User: What is the target, and where does the binder sit?

Advisor: It is a nicotinamidase from Chlamydiota, possibly one domain of the protein. The site spans a strand from A102 to Y105, nearby loops and a stretch of helix.

User: Here is the target sequence: MKALLIVDMENDFMPTGRLGVAGADEIIPIINHLSEQFSIVLACLDFHPKNHVSFASNHPGRKIGDVIEIGGIKQILWPEHCIENAYGSEIVKGLRKEKIAAYFYKGWDPEIDSYSAFFDNARKKDTGLQKYLRSKGITEIYLAGIATEYCVLYSALDAIELGFSAFVIEDACRAINLHPDDEKKALASMKEKGVIITNSLQVEQSL

The starting binder is this nanobody: EVQLVESGGGVVQPGGSLRLSCVASRIDFDLLRMAWYRQTPGNQRDWLATITLGDYTRYADSVKGRFTVSRDNAKNTVYLQMNSLRPEDTALYYCRDMNLNYWGQGTLVTVSS

Co-folded model of the target and the binder:
Amino acid sequence: MKALLIVDMENDFMPTGRLGVAGADEIIPIINHLSEQFSIVLACLDFHPKNHVSFASNHPGRKIGDVIEIGGIKQILWPEHCIENAYGSEIVKGLRKEKIAAYFYKGWDPEIDSYSAFFDNARKKDTGLQKYLRSKGITEIYLAGIATEYCVLYSALDAIELGFSAFVIEDACRAINLHPDDEKKALASMKEKGVIITNSLQVEQSL
Amino acid sequence: EVQLVESGGGVVQPGGSLRLSCVASRIDFDLLRMAWYRQTPGNQRDWLATITLGDYTRYADSVKGRFTVSRDNAKNTVYLQMNSLRPEDTALYYCRDMNLNYWGQGTLVTVSS
């Protein structure tokens, strides 16, 4: 059985949001069309407390883009974004929500960031996504959303490690590209690990 | 089908205490992120408290220190212990399953002398 996982289509990732991603608004109609083709549609959301360790504002003397070490794990410092129970963490208005069967929240522990839809970055706490997928007999996960080289990448790789087939719908993803080639490197890494890179037209034809 | 049923509401004097219960049915309760909200007439529902997997809790500033959320997975129940109640706590109280986006019907709390 196949599911669409919509990754981080939240207001703060839209071009005008606190961690705005170029072209993020352009994938909304693509994802809406994809959602009509899947019997099971899921969403994951960044959902951070105000004191979250990933926010540069919580580290005196540090700036956005700095890389620090927290508990032996490298942490990029981000702008404040996707604050729990606030506008920035709400799914964007233009996205069709009636098809979304379940929501999975990541990054809520103030002491550890979570890029993957499955686990925190220390792999200590899970979101419940794995158990949900198995309970529904889902074996193939199609990923769309933001950002290609972060939450999409980490989610796709965790899916492969957990024994799922993972498909990344490239034209329905957008990248931050802190460095110019970050998206290209992420896609190459995903292919190397067994993730299938596809596009929305190919998905429509194969379903 | 998920059903959430709140109970424990009632009339209490200022400074008093109440314990609300939310019983969930037909779900894998130990995987749920559960939250409490309240609503006064003509207003949107206000978030109060969340309890996650592994019993991690978060509170709105307006209730921090007075309200405590807890869960009993064997009974599929979430609790809201409300202490030091004030007249402004008068509201309809709802529990919510944040993963499946289901709401209960609500239980009324009235704080008056």

How are its mutants judged?

Advisor: Each is compared with the incumbent, the best design so far. All structures and effects are computed rather than measured, with outcomes resting on a structure prediction model's score for the interface. Numbering runs sequentially along each chain, not by an antibody scheme.

User: What do Y56G in CDR2 and M98I in CDR3 do together?

Advisor: They bring a large predicted loss. The binder's Y56 lies against target W108 and P110, while M98 touches target F47 and Y105 and hydrogen-bonds to the latter through its backbone. The mutant cannot be placed reliably. Losing the ring or branching the methionine position could each spoil the packing.

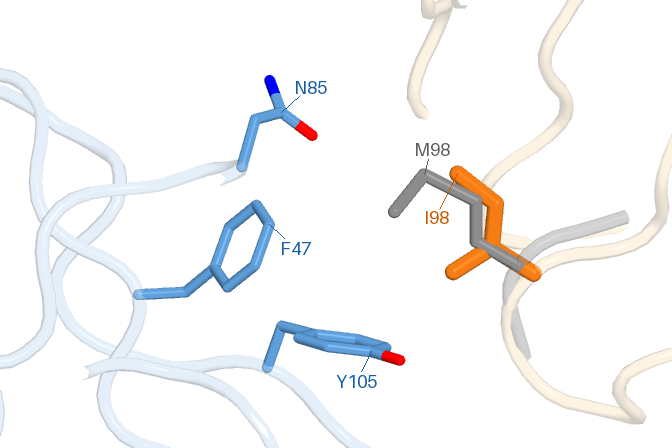
Binder substitution M98I near target F47, N85 and Y105, with the old side chain gray, the new one orange and target residues blue. Throughout, dashed lines are the polar contacts of just the one model drawn; the discussion ignores those that don't recur across predictions.

User: And R58L, in CDR2?

Advisor: It is far inferior by the score. The binder's R58 rests against target E84 and forms a salt bridge with it. Leucine cannot pair with a carboxylate, which may be why no dependable pose emerges.

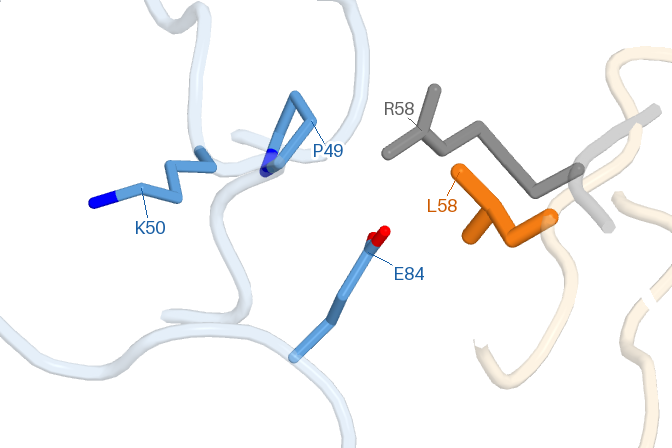
Binder substitution R58L with target P49, K50 and E84.

User: What about L53N, also in CDR2?

Advisor: That is a predicted gain, making this mutant the incumbent. Leucine only grazes target W108 and D126, whereas asparagine hydrogen-bonds to D126, so an amide seems to suit this acidic neighbor better. Binder T50 and R58 also come against W108, and Y56 trades target P110 for K125.

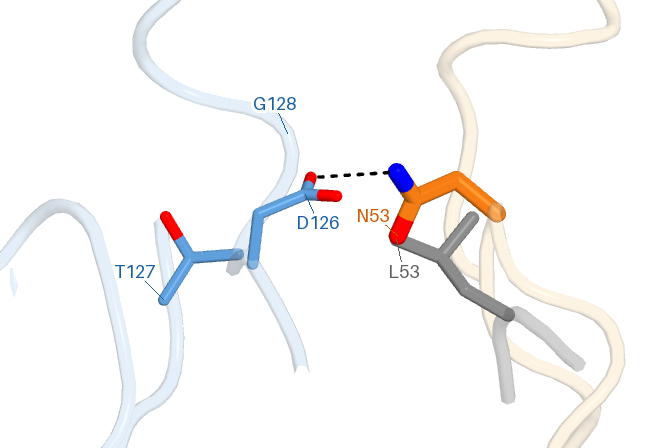
Binder substitution L53N with target D126, T127 and G128.

User: How does T50S with R58Q fare in that loop?

Advisor: The mutant is inferior by the score. Serine loses threonine's contact with target W108. Glutamine touches and hydrogen-bonds to target E84, but gives up the salt bridge and arginine's packing against P49, W108 and P110. Binder R33 also leaves W108, while D28 gains a salt bridge to target K131. Either substitution could be responsible.

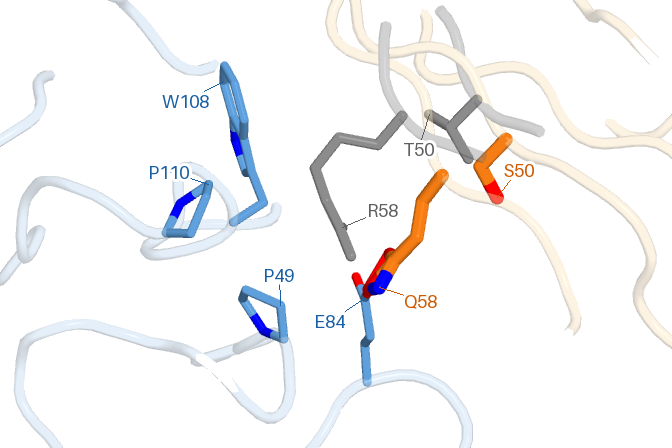
Binder substitutions R58Q and T50S with target P49, E84, W108 and P110.

User: Next comes G54S in CDR2 with N101R in CDR3.

Advisor: This pair is superior by the score, and both join L53N in the incumbent. Serine touches target K125, where glycine has no lasting contact. Arginine keeps asparagine's packing on target Y103 and, with its longer reach, adds a hydrogen bond to Y105. Binder M98 loses target F47. This comparison cannot divide the credit.

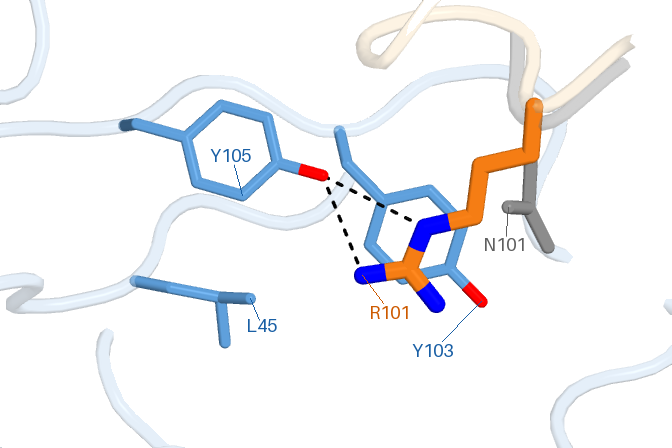
Binder substitution N101R with target L45, Y103 and Y105.

User: What if R101N restores the asparagine?

Advisor: The result is a predicted loss. The asparagine holds neither target Y103 nor Y105. Since binder S54 remains, this isolates a benefit from arginine, probably its ability to span both tyrosines.

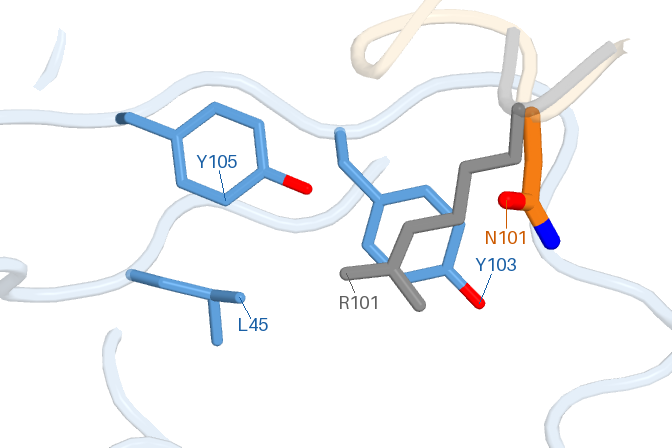
Binder substitution R101N with target L45, Y103 and Y105.

User: What does T52S do in CDR2?

Advisor: The score is about level, and the incumbent stays. Serine sits against target W108 as threonine does, so the methyl group appears dispensable.

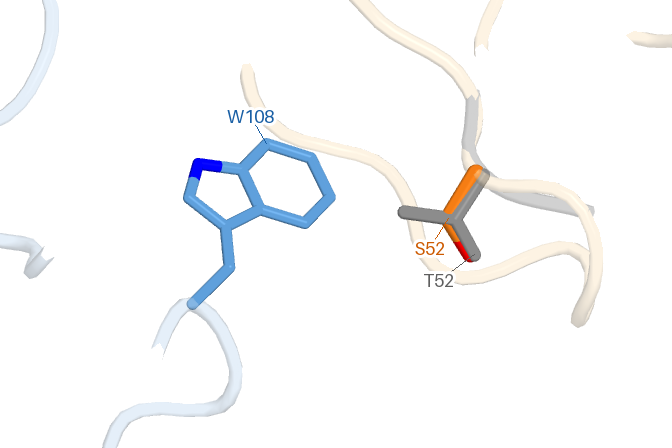
Binder substitution T52S with target W108.

User: And R58N combined with N99D in CDR3?

Advisor: A large predicted loss follows. In the incumbent, R58 pairs with target E84, and N99 hydrogen-bonds to the backbone of target Y103 through both its main chain and its side chain. The mutant has no trustworthy pose. Removing the positive charge or replacing an amide donor with a carboxylate could each explain that.

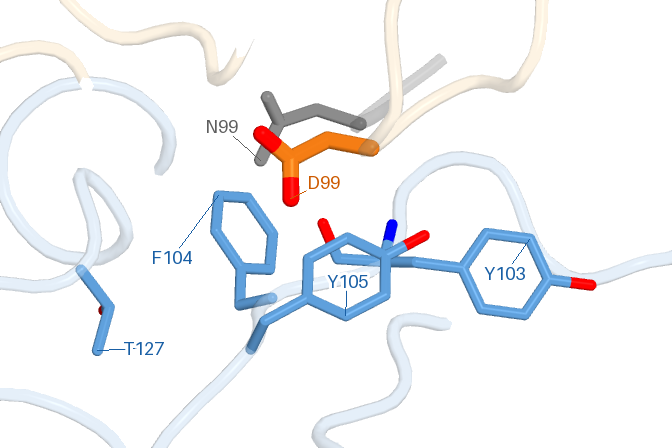
Binder substitution N99D, laid onto the earlier design's pose, with target Y103, F104, Y105 and T127.

User: How about L31R in CDR1?

Advisor: By the score it is far inferior. The leucine nestles against target K131 and Y132 on the helix, and with arginine the binder's placement becomes uncertain. A long cation beside a lysine plausibly fits worse than a compact hydrophobic group.

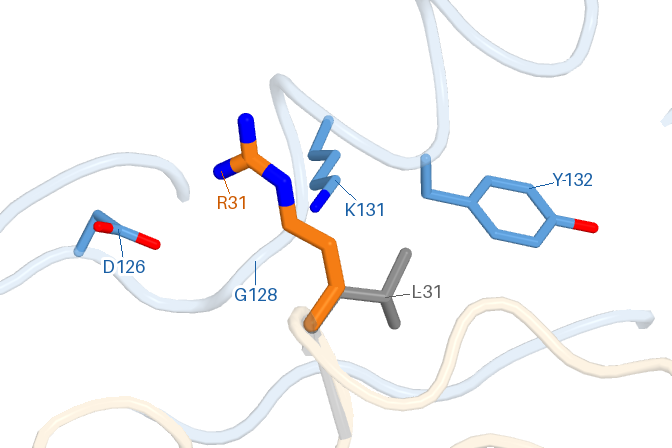
Binder substitution L31R, laid onto the earlier design's pose, with target D126, G128, K131 and Y132.

User: What comes of D28N in CDR1 with R101S?

Advisor: They produce a large predicted loss. Binder D28 has no persistent contact in the incumbent, and asparagine merely brushes target K131 and S135. S101 hardly reaches target Y103 and loses the hydrogen bond to Y105. That echoes R101N, though removing the negative charge near K131 may also matter.

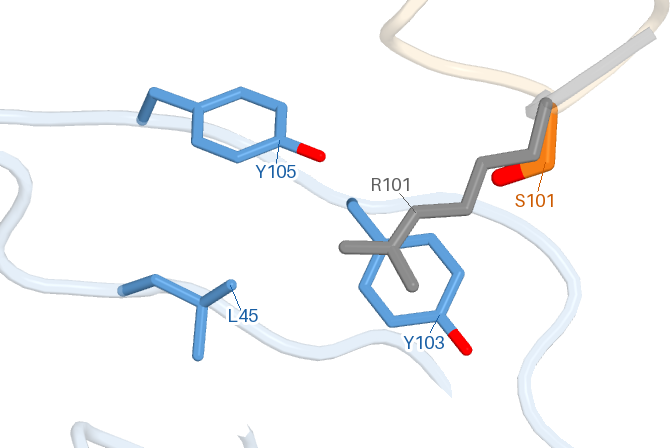
Binder substitution R101S with target L45, Y103 and Y105.

User: And T52I with S54D?

Advisor: This mutant is inferior by the score. Isoleucine still meets target W108, but aspartate loses serine's contact with target K125, and binder N53 no longer bonds to target D126. Added bulk or added charge might be shifting CDR2.

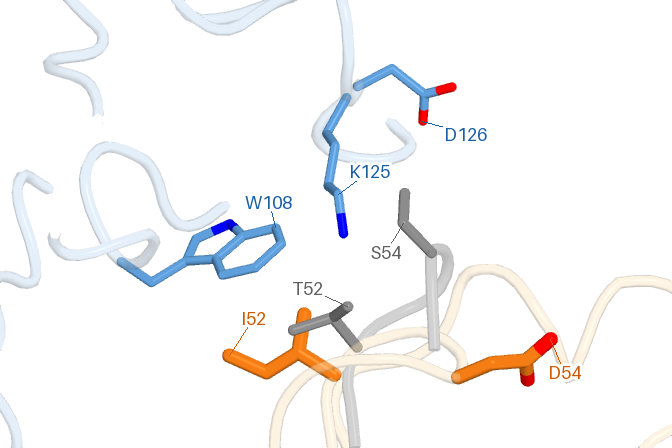
Binder substitutions T52I and S54D with target W108, K125 and D126.

User: What happens with N53Y and R58H?

Advisor: The predicted loss is large. Tyrosine keeps the hydrogen bond to target D126, lies along D126, T127 and G128, and bonds to the G128 backbone. Histidine touches and hydrogen-bonds to target E84 without a salt bridge, and binder L31 loses target Y132. The missing charge pair is a plausible cause, though the bulky tyrosine may contribute despite its extra contacts.

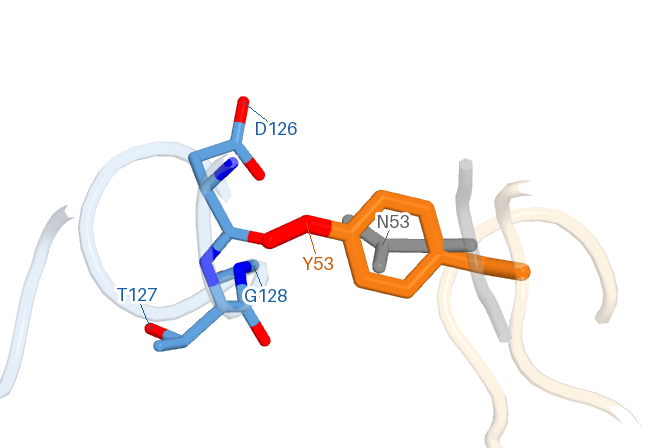
Binder substitution N53Y with target D126, T127 and G128.

User: How does T52V with N99Q compare?

Advisor: It comes out far inferior by the score. Valine stays against target W108. Glutamine retains the main-chain bond to target Y103 and touches F104, but loses the side-chain bond to Y103's backbone. Binder L31 moves from target Y132 to G128, N53 releases target D126, and binder R33 gains a salt bridge to E84. The longer amide may misalign the interface, but valine's share is unknown.

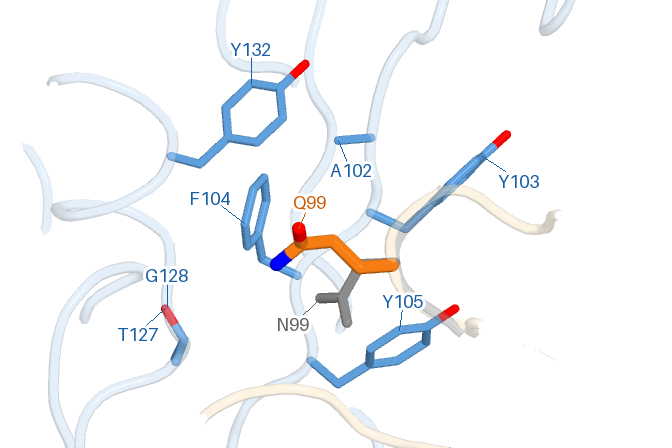
Binder substitution N99Q with target A102, Y103, F104, Y105, T127, G128 and Y132.

User: What about S54D alone?

Advisor: The score is essentially unchanged, so serine stays. Aspartate gives up target K125 and sits near the like-charged D126. Binder framework residue Y37 gains a hydrogen bond to target N85, while L31 loses target Y132. The contacts do not clearly explain the tie. It does suggest that the earlier loss with T52I comes from isoleucine or from the combination.

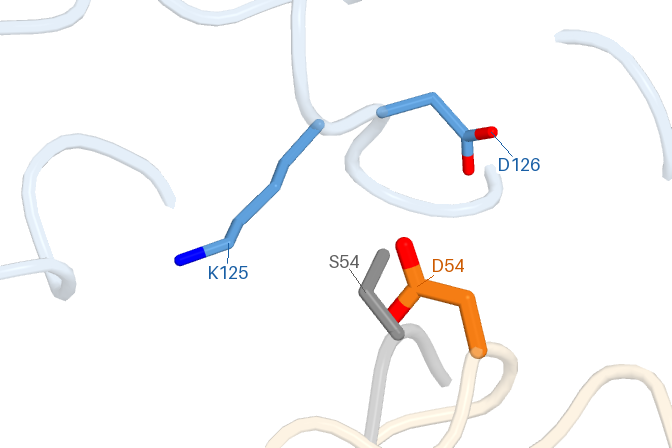
Binder substitution S54D with target K125 and D126.

User: And Y56R?

Advisor: That gives a predicted loss. Tyrosine's ring lies against target W108. Arginine instead touches target D109 and K125, forming a salt bridge with the first but bringing its charge close to the second. The new pairing apparently does not make up for the lost aromatic contact and the repulsion.

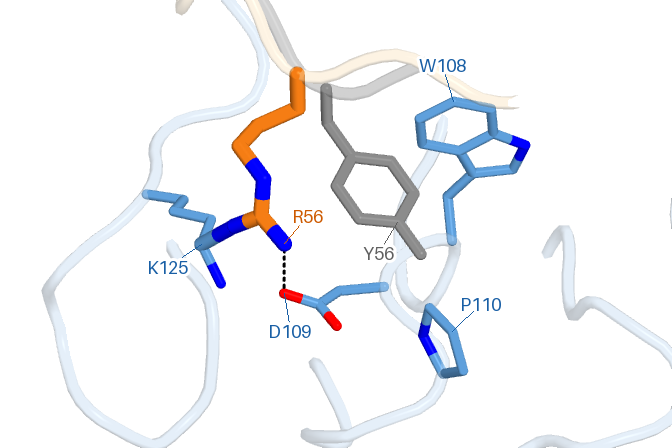
Binder substitution Y56R with target W108, D109, P110 and K125.

User: Which design is best overall?

Advisor: The incumbent carrying L53N, G54S and N101R is far superior to the start by the score, and its interface is confidently predicted.

Its sequence is: EVQLVESGGGVVQPGGSLRLSCVASRIDFDLLRMAWYRQTPGNQRDWLATITNSDYTRYADSVKGRFTVSRDNAKNTVYLQMNSLRPEDTALYYCRDMNLRYWGQGTLVTVSS

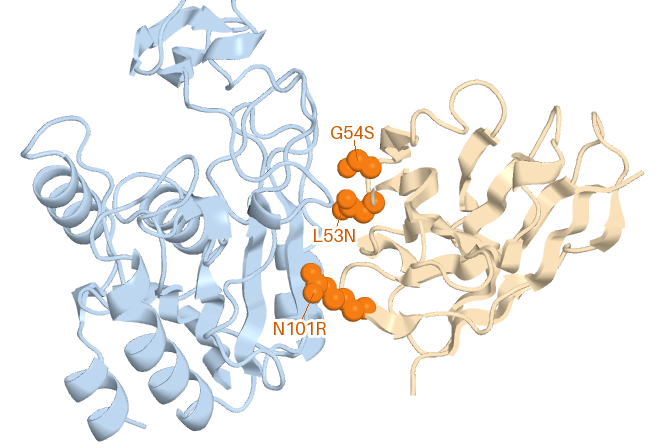
The whole final complex, with the target pale blue, the binder pale orange and side chains that differ from the start as orange spheres.

User: So what does this target want from a binder?

Advisor: The predictions favor a CDR3 that follows the target strand. Binder M98 meets Y105, N99 bonds to the Y103 backbone, L100 covers A102, and the long R101 spans both tyrosines. Binder R33 also rests on Y105.

In CDR2, they favor arginine at 58 opposite target E84, aromatic Y56 and a small threonine or serine at 52 against W108, and asparagine at 53 for D126. Position 54 accepts serine or aspartate. In CDR1, hydrophobic L31 sits against target K131 and Y132, with acidic D30 pairing with K131.

The predictions argue against arginine at 31 or 56, short side chains at 101, and replacing R58, since every mutant lacking it loses ground. Changing M98 or N99, or putting a hydrophobic residue at 52, also looks risky, although that evidence comes only from paired substitutions.